Designing a minibinder for a bacterial DUF1330 domain-containing protein

The target is a DUF1330 domain-containing protein from bacteria.

Target sequence: MAAYAIGRLQMRDPSWLAEYGPKTAALVEKHGGKYVVRGGAMERLEGEGDLPSVVVVLEFPSMEQAKAWYNDPEYEPMIKLRQGGSDLDLVLVEGL

Starting binder sequence: DDLVEDLLEVLEDLRELAKEFGEDAEDYFEENEDDLVELLLSDPSLRSIFDFYDFFMELYDKAEKSGASEEQLEELTELMKEFFSLYHKLLHQ

Computed backbone of the complex, before any changes:
Amino acid sequence: MAAYAIGRLQMRDPSWLAEYGPKTAALVEKHGGKYVVRGGAMERLEGEGDLPSVVVVLEFPSMEQAKAWYNDPEYEPMIKLRQGGSDLDLVLVEGL
Amino acid sequence: DDLVEDLLEVLEDLRELAKEFGEDAEDYFEENEDDLVELLLSDPSLRSIFDFYDFFMELYDKAEKSGASEEQLEELTELMKEFFSLYHKLLHQ
């Protein structure tokens, strides 16, 4: 069962992206994942409130690999870097 | 005005650096440069930052696959860090 990490990110300061991008991409690949959505164009179909700055969707082969990715010690400094410049709601869900 | 000129200068520095990464990276830059400049000049936003980010990530991937040194990749990263910092200032003026 594939697993999906779905993020709604509010960007406060984009400067962290340059360092975060390559290192996080390598970590996602290390755990067999891939980006399915990364900042694509958004359209509101229904609902209220502010849209996030970006939506991110990662696909992993399993919930176990997705959790291994998130808990990788090499990711921790990148999590802190990201949190310094953004607010993220991130959930992990199992696919069909 | 001054921030836009600074941003365009960083894009030119990236273009010069892309030449060091080989034809795939240089061609990628040339194919996208006009669209990036248009995006920069038309309606900059935090949402559009990810168009620049996707460009950066693909350029980085092409440089890496072409055998760019760690020093060259760090130089690319520093230029994109400068770009995002200036872009952020542009959005808040």
């Amino acid at each position: 069962m594939a697993a999906y990490a779905i993020g709604r990110l509010q960007m406060r300061d984009p400067s962290w992206l340059a360092e975060y991008g390559p290192k996080t991409a390598a970590l996602v690949e290390k755990h067999g994942g891939k980006y399915v959505v990364r900042g694509g164009a958004m359209e509101r179909l229904e609902g209220e409130g502010d849209l996030p700055s970006v939506v991110v969707v990662l696909e992993f082969p399993s919930m176990e690999q997705a959790k291994a990715w998130y808990n990788d010690p090499e990711y921790e400094p990148m999590i802190k870097l990201r949190q310094g410049g953004s607010d993220l709601d991130l959930v992990l869900v199992e696919g069909l | 005005d001054d921030l836009v000129e600074d941003l365009l200068e960083v894009l030119e520095d990236l273009r010069e650096l892309a030449k060091e990464f080989g034809e795939d990276a240089e061609d990628y830059f040339e194919e996208n440069e006009d669209d990036l400049v248009e995006l920069l000049l038309s309606d900059p936003s935090l949402r559009s930052i990810f168009d620049f980010y996707d460009f950066f990530m693909e350029l980085y991937d092409k440089a890496e696959k072409s055998g760019a040194s760690e020093e060259q990749l760090e130089e690319l990263t520093e230029l994109m860090k400068e770009f995002f910092s200036l872009y952020h200032k542009l959005l808040h003026q």

All structures and outcomes described here are computed rather than measured, and real binding may differ.

What happens when the starting binder takes K81L/H88F in helix 4? Lys81 rests against target Ala18, while His88 hydrogen-bonds to the backbone of target Arg12 and touches Asp13 and Pro14.

Result: The pair is computed to be unfavorable, so the starting binder remains the working design. Leu81 meets target Ser15 and Ala18, and Phe88 lies against Met11 and Arg12. A phenyl ring cannot replace histidine's hydrogen bond, which may explain the setback, although either substitution could be responsible.

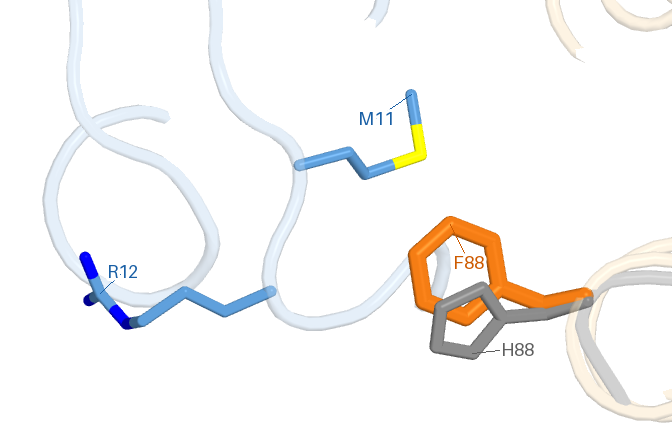
H88F near target Met11 and Arg12, with the old binder overlaid on the new pose, the old side chain gray, the new one orange and target residues blue. Each close-up shows one of several predicted models, with close polar atoms joined by dashes; the text goes by what most predictions agree on, which may be fewer bonds.

How does R47H/Y53H fare in helix 3? Binder Arg47 only grazes target Met42 and Ser53, whereas Tyr53 sits against target Leu17, Gly21 and Arg38.

Result: This variant is computed to be neutral and is not kept. His47 has no stable partner, and His53 retains only target Leu17. The reduced contact costs surprisingly little, perhaps because a ring still fills part of the tyrosine's space.

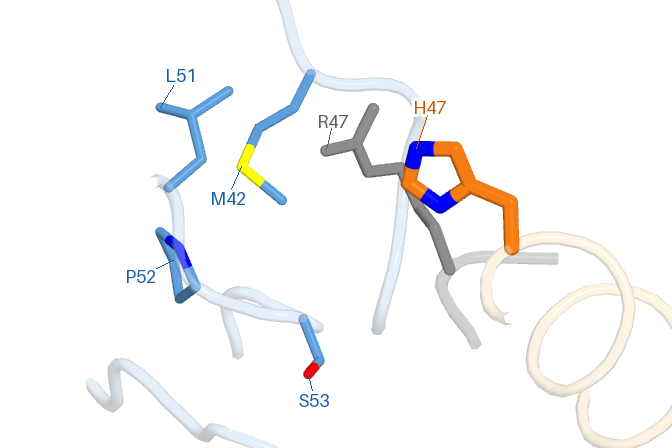
R47H with target Met42, Leu51, Pro52 and Ser53.

Binder Tyr60, farther along helix 3, leans on target Pro22. What does Y60G do?

Result: The substitution is computed to be unfavorable, and tyrosine stays. Gly60 makes no lasting contact, and binder Phe56 also loses target Ala18 and Pro22. Aromatic rings pack well against proline, so the missing ring is a likely cause, possibly compounded by glycine's tendency to loosen a helix.

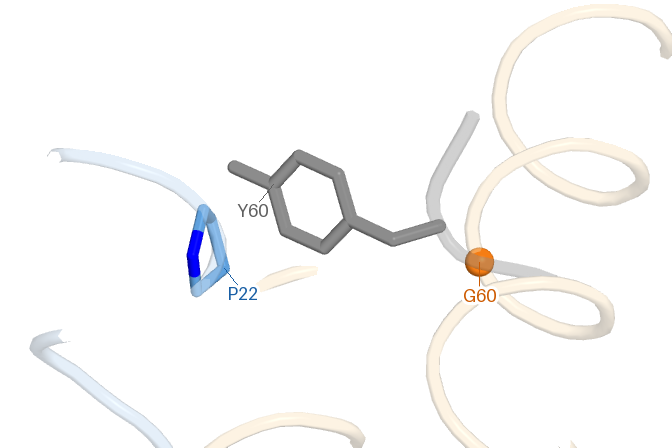
Y60G beside target Pro22.

One turn away, binder Phe56 spans target Ala18 and Pro22. What follows from F56V?

Result: Valine is computed to be unfavorable and is dropped. It has no steady hold on the target, although binder Met80 now touches Ala18. Since the Phe56 contacts vanish without penalty in R47H/Y53H, poorer packing within the binder or valine's low helix preference may also matter.

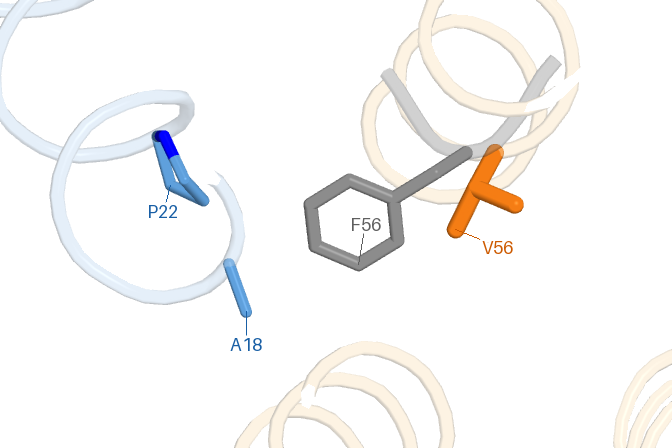
F56V with target Ala18 and Pro22.

What about L46E, which replaces a helix 3 leucine that just brushes target Met11?

Result: The change is computed to be favorable, and L46E enters the working design. Glu46 forms a hydrogen bond with Ser53 on a target strand. A polar side chain of this size plausibly suits the surroundings of the serine better than a leucine with little to pack against.

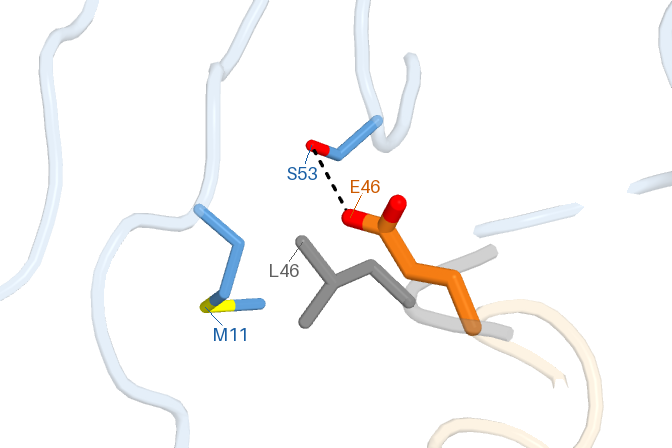
L46E near target Met11 and Ser53.

Binder Glu46 now bonds to target Ser53, and neighboring Arg47 skims target Ala41. How does E46Q/R47S compare?

Result: The computed outcome is essentially unchanged, so Glu46 and Arg47 remain. Gln46 only grazes target Met11 and Ser53, and Ser47 has no stable contact. Neither the negative charge nor a steady hydrogen bond at position 46 seems indispensable, at least alongside Ser47.

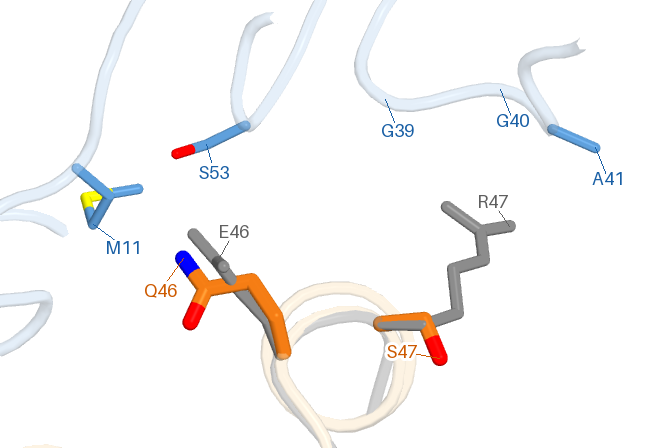
E46Q/R47S with target Met11, Gly39, Gly40, Ala41 and Ser53.

In the working design, Lys81 of helix 4 lightly touches target Ser15, Ala18 and Glu19. What is the effect of K81Q?

Result: Glutamine is computed to make no real difference, and lysine is retained. Gln81 settles against target Ser15. The positive charge apparently contributes little here, despite the nearby target glutamate.

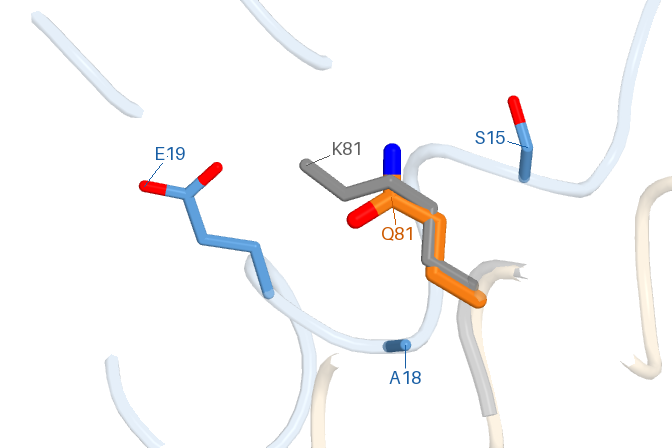
K81Q near target Ser15, Ala18 and Glu19.

What does Y53G do to helix 3, where binder Tyr53 covers target Leu17, Gly21 and Arg38?

Result: This substitution is computed to be strongly unfavorable and is discarded. Gly53 keeps none of those contacts, and binder Phe56 parts from target Ala18 and Pro22. New contacts from binder Phe50 to target Arg38 and from Met80 to Ala18 do not compensate. Given the earlier tolerance of histidine, the position probably needs bulk, helix support or both, and glycine offers neither.

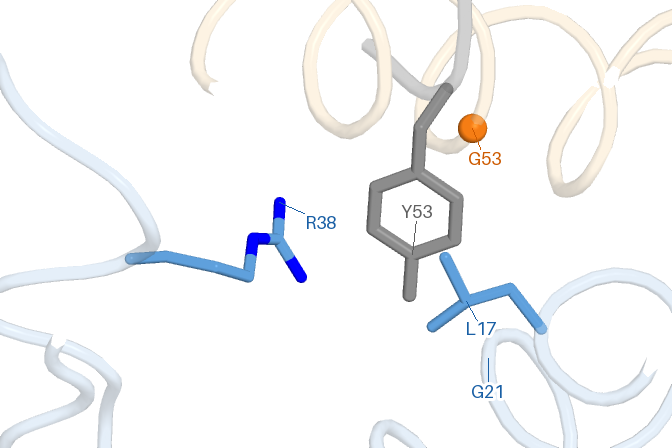
Y53G with target Leu17, Gly21 and Arg38.

Binder Phe50, in helix 3, lies on the target strand residues Met11 and Val54. What happens when F50Y adds a hydroxyl?

Result: The variant is computed to be about level with the working design, which keeps phenylalanine. Tyr50 has the same partners, and binder Met57 gains contact with target Arg38. The ring seems to do the work on this hydrophobic patch, with the hydroxyl merely tolerated.

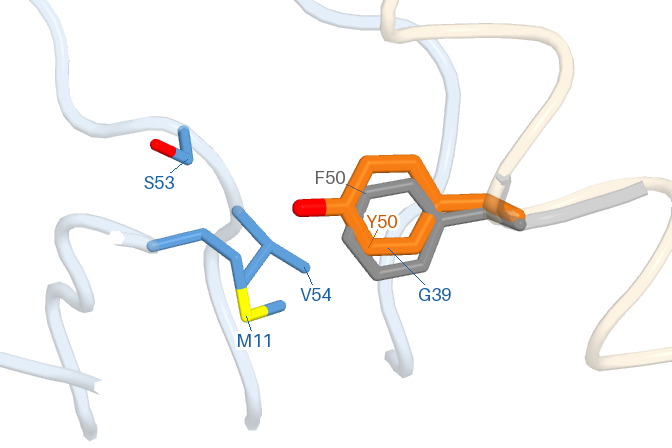
F50Y among target Met11, Gly39, Ser53 and Val54.

How does the binder respond to D54N/S85I? Asp54 in helix 3 forms a salt bridge with target Arg38, and Ser85 in helix 4 scarcely reaches target Ser15.

Result: Together they are computed to be favorable, and both join L46E in the working design. Asn54 hydrogen-bonds to the side chain and backbone of target Arg38, Ile85 rests on Ser15, and binder Met57 also reaches Arg38. An amide can both donate and accept hydrogen bonds, while isoleucine offers more packing surface than serine. Either could account for the gain.

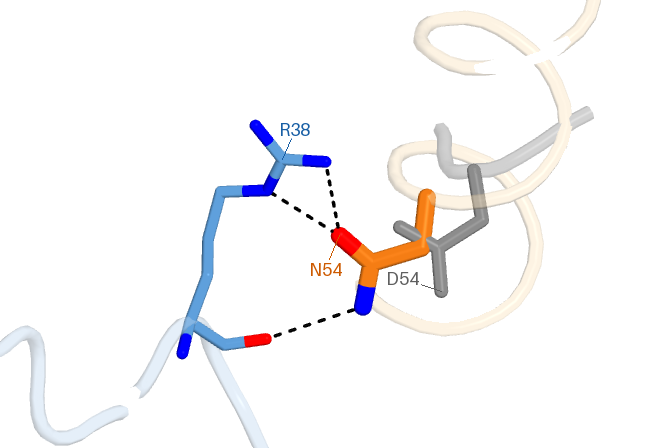
D54N beside target Arg38.

What comes of E46Y/M57E, both in helix 3? Binder Glu46 bonds to target Ser53, and Met57 stretches across target Gly21, Pro22 and Arg38.

Result: The combination is computed to be strongly unfavorable, and neither substitution is kept. Tyr46 touches target Met11, Ser53 and Val54, while Glu57 meets Ala25 and forms a salt bridge with Arg38. However, the hydrogen bond to Ser53 disappears, as do the methionine's packing on Gly21 and Pro22 and the bond from binder Asn54 to the Arg38 backbone. Binder Ile49 and Phe56 also lose target Pro14 and Ala18, respectively. The new contacts seem to come at the expense of the wider fit.

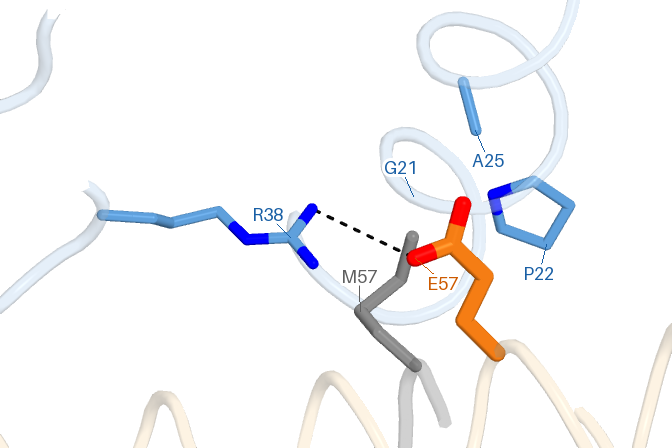
M57E with target Gly21, Pro22, Ala25 and Arg38.

In helix 4, binder Lys81 now brushes target Ser15 and Ala18, and His88 rests on Pro14. Where does K81H/H88W lead?

Result: The pair is computed to be neutral and is not adopted. His81 touches target Ser15 and hydrogen-bonds to its backbone, while Trp88 spreads over Met11, Arg12, Asp13 and Pro14. Meanwhile, binder Ile49 loses target Pro14, and Phe56 loses Ala18 and Pro22, so gains and losses may cancel.

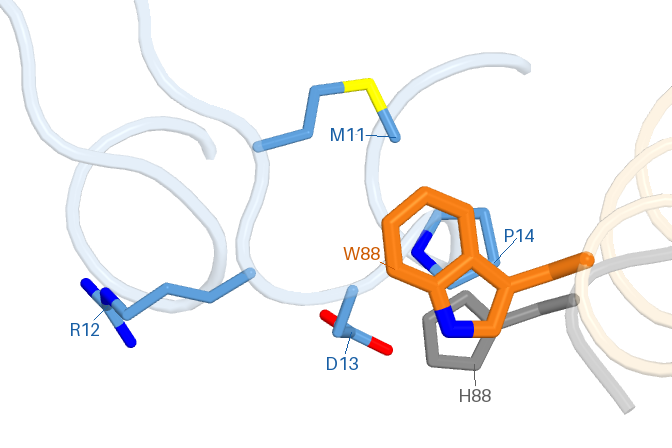
H88W with target Met11, Arg12, Asp13 and Pro14.

What if both helices change through M57Y/F84H? Binder Met57 contacts target Gly21, Pro22 and Arg38, and Phe84 in helix 4 nestles against Pro14, Leu17 and Ala18.

Result: This variant is computed to be strongly unfavorable and is set aside. The binder cannot be placed reliably on the target, so no contacts are available to explain the outcome. A rigid tyrosine might crowd the methionine's site, or polar histidine might suit the nonpolar patch poorly, but both ideas are conjecture.

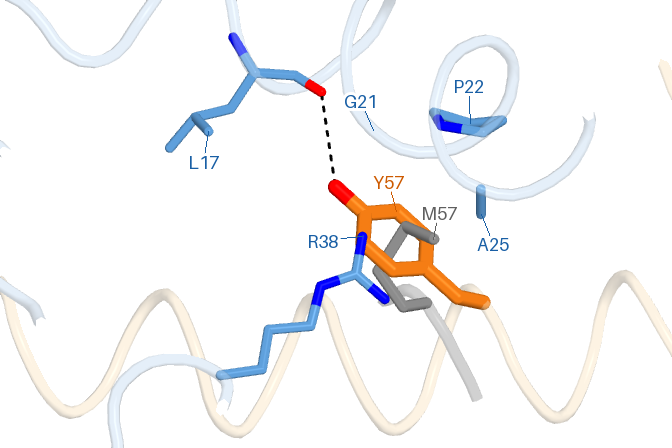
M57Y with target Leu17, Gly21, Pro22, Ala25 and Arg38.

How does M57V fare alone, replacing that same methionine over target Gly21, Pro22 and Arg38?

Result: The substitution is computed to be unfavorable, so Met57 stays. Val57 reaches only target Gly21. A long, flexible, nonpolar side chain appears best able to span the target helix and Arg38, a reading also consistent with the glutamate and tyrosine variants.

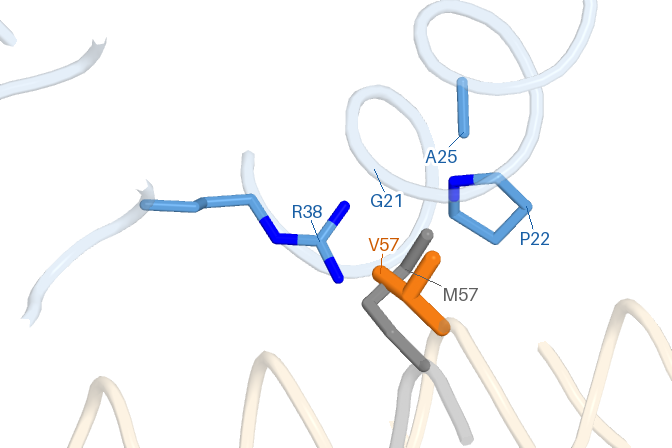
M57V near target Gly21, Pro22, Ala25 and Arg38.

Binder Thr77, in helix 4, sits against target Ala18. What does T77V change?

Result: The computed effect is negligible, and threonine remains. Val77 touches target Ala18 and Glu19. The two side chains have similar shapes, which suggests that the threonine hydroxyl matters little.

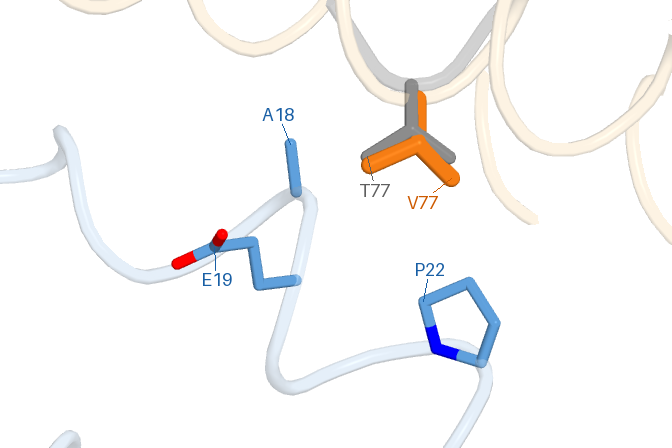
T77V with target Ala18, Glu19 and Pro22.

And what of V10I, in helix 1, where binder Val10 has no lasting contact with the target?

Result: Isoleucine is computed to be neutral and is not carried forward. Ile10 does not engage the target either, and the binder presumably accommodates the extra carbon without disturbing the interface.

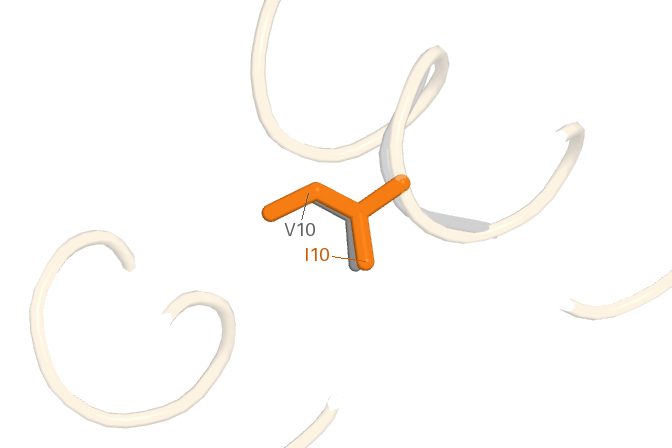
V10I in the binder, with no target residue close enough to be drawn.

What happens when E46K/R47E reverses two neighboring charges in helix 3? Binder Glu46 bonds to target Ser53, while Arg47 now hydrogen-bonds to the backbone of target Gly40 and touches Ala41.

Result: The reversal is computed to be unfavorable, and the working design stands. Lys46 only skims target Met11, and Glu47 finds no steady partner. Losing the hydrogen bonds at both positions is a plausible cause, since a glutamate side chain cannot donate to a backbone carbonyl as arginine can, but each substitution's share is unknown.

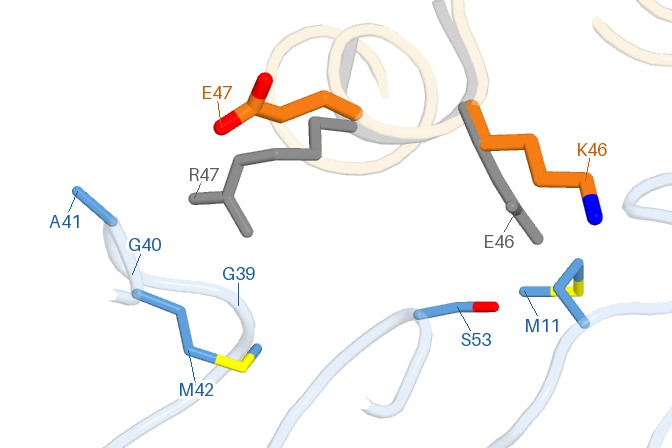
E46K/R47E with target Met11, Gly39, Gly40, Ala41, Met42 and Ser53.

The best design overall carries L46E/D54N/S85I. It is computed to be far more favorable than the starting binder, and its interface is predicted with confidence.

Final binder sequence: DDLVEDLLEVLEDLRELAKEFGEDAEDYFEENEDDLVELLLSDPSERSIFDFYNFFMELYDKAEKSGASEEQLEELTELMKEFFILYHKLLHQ

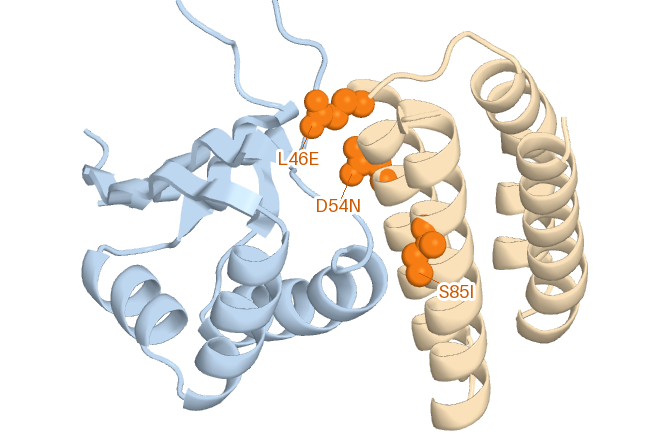
The whole final complex, with the target pale blue, the binder pale orange and the side chains changed by L46E/D54N/S85I as orange spheres.

What, then, does this target want from a binder? The predictions favor a broad aromatic and nonpolar face on helices 3 and 4. Binder Tyr53, Phe56, Met57 and Tyr60 cover the target helix from Leu17 to Pro22, with rings favored at 53, 56 and 60 and a long, flexible chain at 57. Phenylalanine or tyrosine at binder position 50 covers target Met11 and Val54. Binder Ile49, Phe84 and His88 gather around target Pro14, although none is tested alone.

Around that face, the predictions favor glutamate at binder position 46 near target Ser53, with glutamine apparently tolerated, and the pairing of Asn54 at target Arg38 with Ile85 at Ser15. Binder positions 77 and 81 accept modest changes. The predictions argue against cutting the central side chains down to glycine or valine, reversing the charges at 46 and 47 together, and the pairs K81L/H88F, E46Y/M57E and M57Y/F84H. An added salt bridge or a larger ring brings no computed benefit in the variants where existing packing is lost along with it.